Shaping a minibinder for the 3-isopropylmalate dehydratase small subunit

This site on the 3-isopropylmalate dehydratase small subunit mixes aromatic and aliphatic side chains with asparagines and charged groups, most of them positive. A binder has to cover greasy surface while compensating any polar group it takes out of water. Here a 65-residue minibinder meets the site with its first and third helices. Every structure and effect described comes from a computer model's assessment of the interface, not from measurement.

Target sequence: MKGTAWKFGNDIDTDIIVPGRYLIYTDEERLSQHCMEGLDPEFNEKCKKGDFIVAGTNFGCGSSREHAPIALKGVGVSAVIAESFARIFYRNATNVGVPLLEAPGISKIVEDGEEITVDMENATITNENGESIEFKKLPPFMLEILEQGGLIEYLKNKR

Starting binder: NAYELFNKFIDIMADMLEDESLDGYEELEEIYEEMYEIDEEFAEWMMSIMEYAMRELRKIIEENQ

Each mutant is compared with the parent, the best design so far, which changes only when a mutant beats it. The first, E18F, replaces a glutamate in binder helix 1 that rests against target Arg159. The substitution is predicted to be neutral. The ring keeps that contact, although binder Asp11 loses its salt bridge to the same arginine.

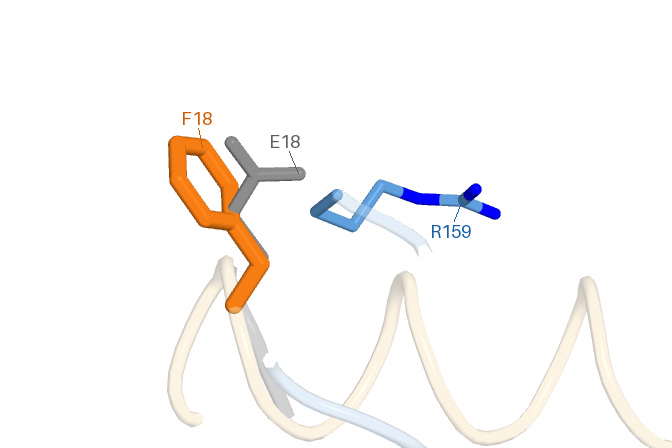
E18F is shown with the old side chain in gray, the new one in orange and target Arg159 in blue. In every panel, a dashed line is a polar contact in that particular model; the text follows the consensus of the predictions, so the two can differ.

In helix 3, E41R reverses the charge of a glutamate with no lasting partner on the target. This mutant comes out behind in the prediction. Arg41 grazes target Arg87, while binder Glu44 loses its salt bridge to target Arg91 and binder Trp45 loses touch with target Tyr90. Repulsion between the arginines may unsettle these neighbors.

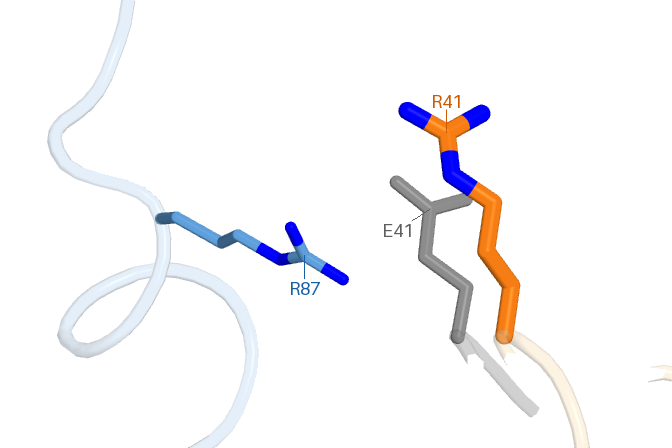
E41R is shown with target Arg87.

W45R replaces a helix 3 tryptophan that lies against target Tyr90, Arg91, Phe141 and Met142. It is predicted to diminish binding greatly. The model cannot place this mutant reliably, so its contacts are unknown. Trading a broad ring for a positive charge probably suits neither the nonpolar surface nor the nearby arginines.

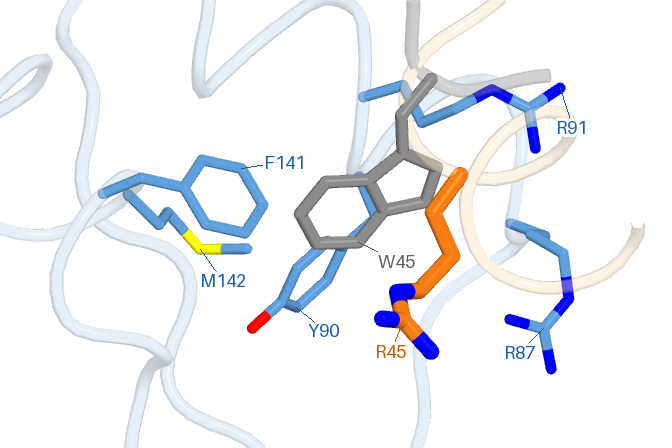
W45R is laid onto the parent's pose, with target Arg87, Tyr90, Arg91, Phe141 and Met142.

L17I moves the branch point of a helix 1 side chain that touches target Lys156. Predicted binding is essentially unchanged. Ile17 reaches target Leu155 as well as Lys156, so an added contact need not mean an improvement.

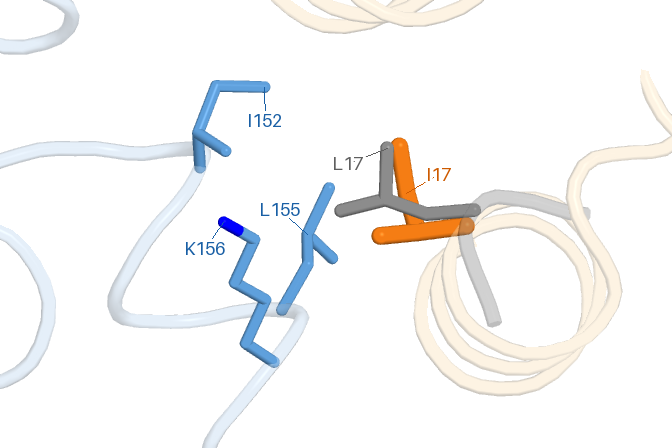
L17I appears with target Ile152, Leu155 and Lys156.

E41D shortens binder Glu41, which has no regular partner, and keeps its charge. The mutant comes out level with the parent in the prediction. Asp41 forms a salt bridge with target Arg87, but the cost of taking water away from both charges may offset their attraction.

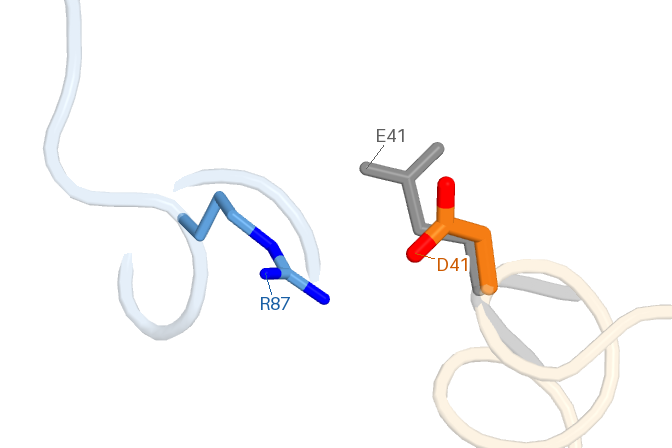
E41D appears with target Arg87.

E18D trims one carbon from the binder glutamate beside target Arg159. By the model, this mutant is about as likely to bind as the parent. Asp18 still touches the arginine, which suggests that length matters little here.

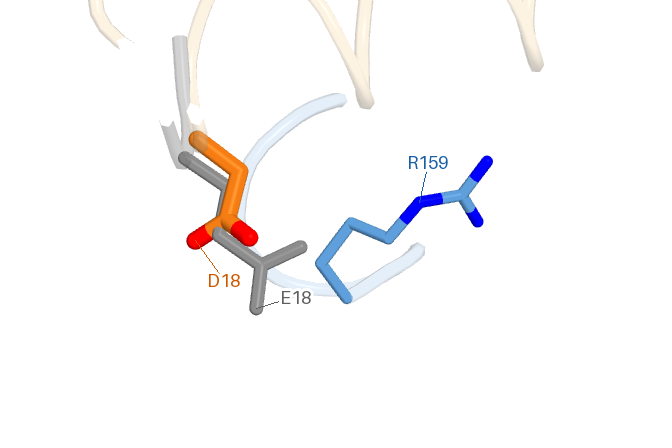
E18D is drawn with target Arg159.

W45I puts a compact, branched side chain where the binder's tryptophan spans target Tyr90, Arg91, Phe141 and Met142. By the model, this mutant is less likely to bind. Ile45 retains only Tyr90 and Phe141. Elsewhere, binder Leu17, Phe42 and Met46 gain nonpolar contacts, but Ala14 parts from target Leu155, and binder Asp11 and Glu44 lose their salt bridges. The rearrangement apparently cannot make up for the missing ring.

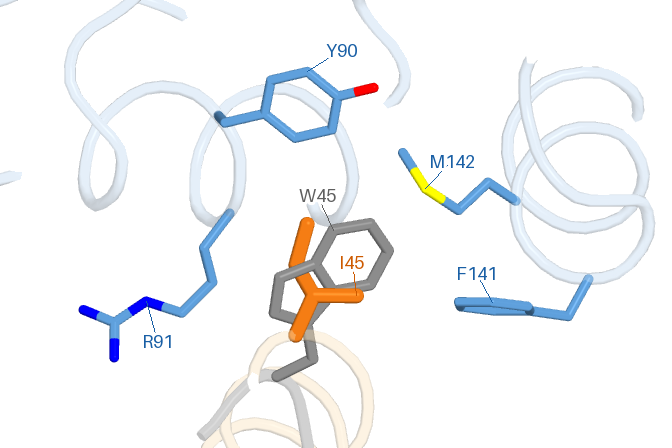
W45I is drawn with target Tyr90, Arg91, Phe141 and Met142.

E44M removes the charge from a helix 3 glutamate that forms a salt bridge with target Arg91. The predicted effect is neutral. Met44 only brushes the arginine, while binder Glu18 gains a salt bridge to target Arg159. The original pair may be dispensable, or the new one may compensate.

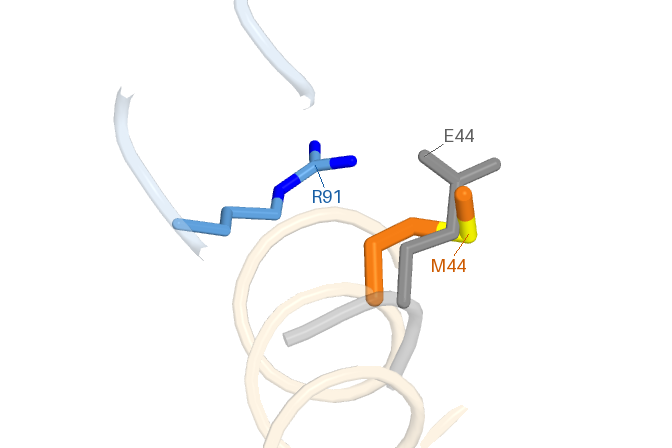
E44M is shown with target Arg91.

D11E lengthens a helix 1 aspartate that holds target Arg159 through a salt bridge and a hydrogen bond involving the backbone. Predicted binding stays about the same. Glu11 keeps only the hydrogen bond, and binder Ala14 slips away from target Leu155. Neither lost contact seems essential.

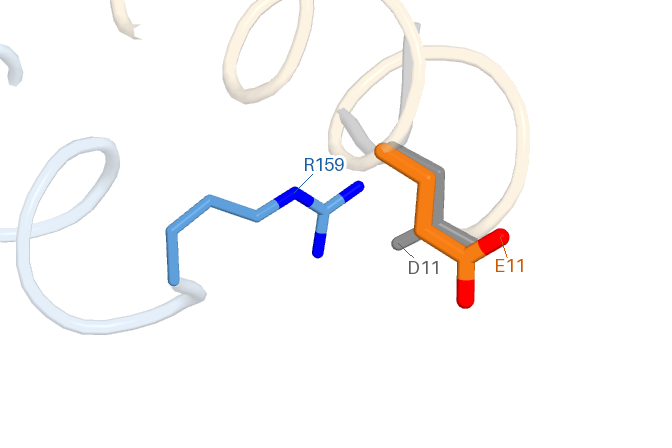
D11E appears with target Arg159.

E18Q turns the binder carboxylate next to target Arg159 into an uncharged amide. The mutant comes out neither ahead nor behind in the prediction. Gln18 keeps the contact, as phenylalanine and aspartate do, so this position appears tolerant of both charge and shape.

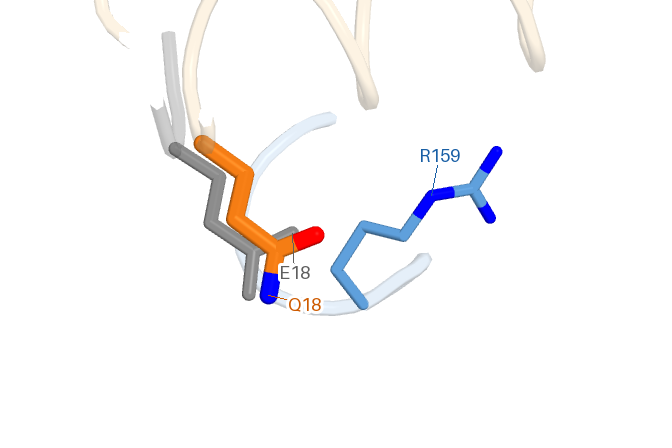
E18Q is drawn with target Arg159.

I49E places an acid where a helix 3 isoleucine meets target Leu151. The substitution is predicted to be strongly deleterious. No trustworthy arrangement of the complex emerges. A likely cause is the cost of burying a charge against leucine with nothing to balance it.

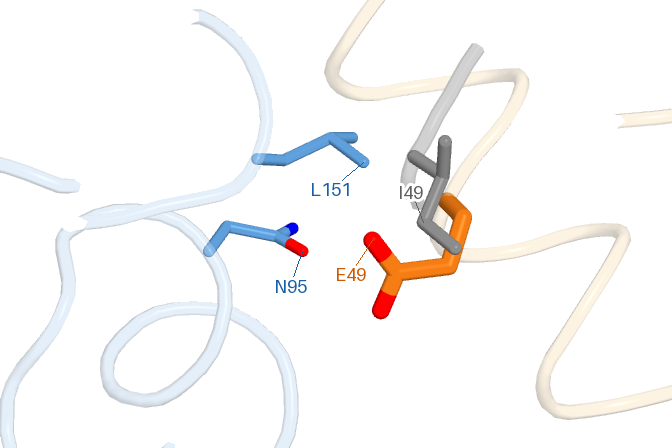
I49E is shown with target Asn95 and Leu151.

W45L puts leucine in place of the binder ring that covers target Tyr90, Arg91, Phe141 and Met142. It is predicted to diminish binding. Leu45 reaches only Phe141 and Met142, and binder Glu56 now sits near the like charge of target Glu66. Leucine and isoleucine each cover just part of the patch, suggesting that it needs breadth as well as nonpolar character.

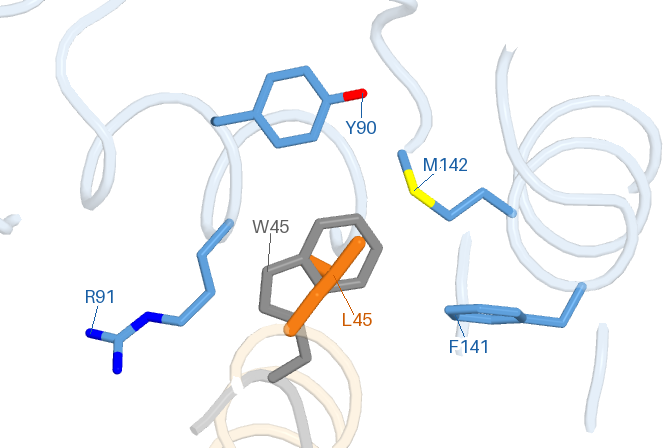
W45L appears with target Tyr90, Arg91, Phe141 and Met142.

I49M exchanges the binder isoleucine touching target Leu151 for a longer, unbranched side chain. This mutant comes out far ahead in the prediction and becomes the parent. Met49 keeps Leu151 and extends to target Phe141. Binder Ser48 gains a hydrogen bond to target Asn92, although binder Glu56 draws close to target Glu66. Flexible methionine probably fills the nonpolar space more fully, without the charge that glutamate brings.

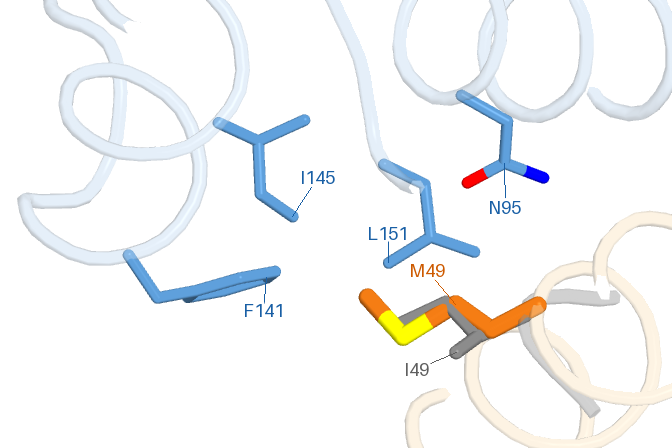
I49M is drawn with target Asn95, Phe141, Ile145 and Leu151.

L17F enlarges a helix 1 leucine that, in the Met49 parent, rests against target Leu155. The substitution is predicted to be neutral. Phe17 spreads over target Ile152, Leu155 and Lys156, while binder Ala14 loses its contact with Leu155. The gain and loss may cancel.

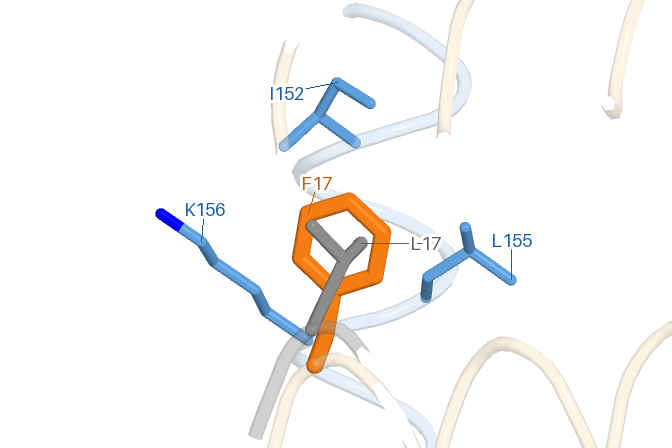
L17F is shown with target Ile152, Leu155 and Lys156.

E44W sets a bulky ring where the binder glutamate pairs with target Arg91. The mutant is less likely to bind, by the model. Trp44 lies against the arginine without a salt bridge, and binder Glu56 moves away from target Glu66. Since methionine is tolerated here in the earlier parent, bulk may be more of a problem than the lost charge.

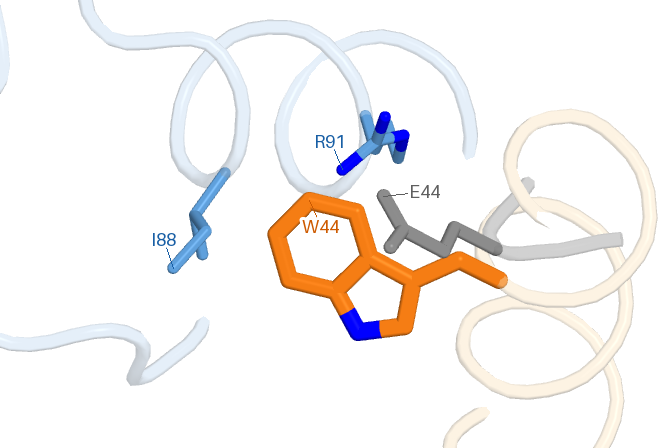
E44W appears with target Ile88 and Arg91.

F6Y adds a hydroxyl to a helix 1 ring that leans on target Phe141. It is predicted to boost binding and is carried forward. Tyr6 keeps the same partner, while binder Ser48 loses its hydrogen bond to target Asn92. These contacts do not explain the gain.

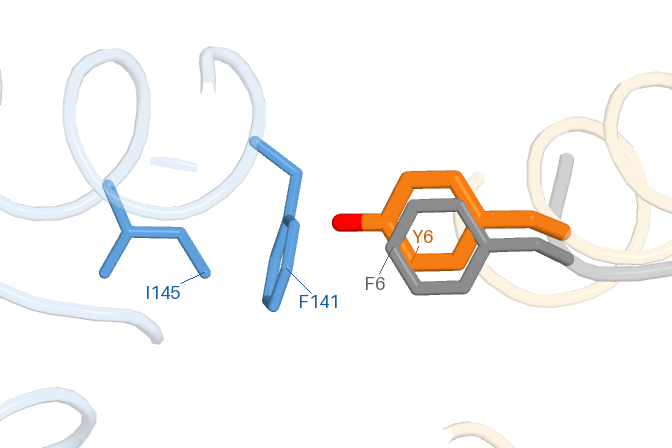
F6Y is drawn with target Phe141 and Ile145.

The best design overall carries I49M and F6Y. It comes out far ahead of the starting binder in the prediction, and its interface is modelled with confidence.

Final binder: NAYELYNKFIDIMADMLEDESLDGYEELEEIYEEMYEIDEEFAEWMMSMMEYAMRELRKIIEENQ

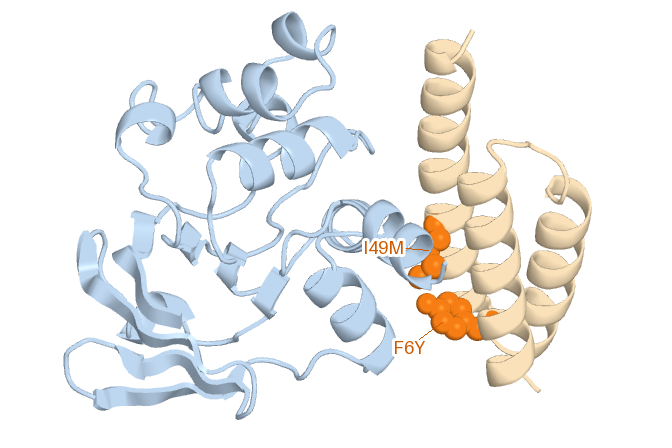
The final complex shows the target in pale blue and the binder in pale orange, with the F6Y and I49M side chains as orange spheres.

The predictions favor a nonpolar core around target Phe141, built from a broad tryptophan at binder position 45, a flexible methionine at 49 and a tyrosine at 6. Binder Phe42 joins this cluster, Tyr52 and Ser48 meet target Asn95, and binder Ile10, Met13 and Ala14 line target Leu155, though none of these is tested by substitution.

Around that core, binder positions 11, 17 and 18 tolerate the substitutions tried, and extra contacts or salt bridges at the edge bring no predicted benefit. The model favors keeping an acid at 41 and glutamate or methionine at 44. It disfavors charge at 45 or 49, smaller aliphatic side chains at 45, a bulky ring at 44, and a positive charge at 41 facing target Arg87.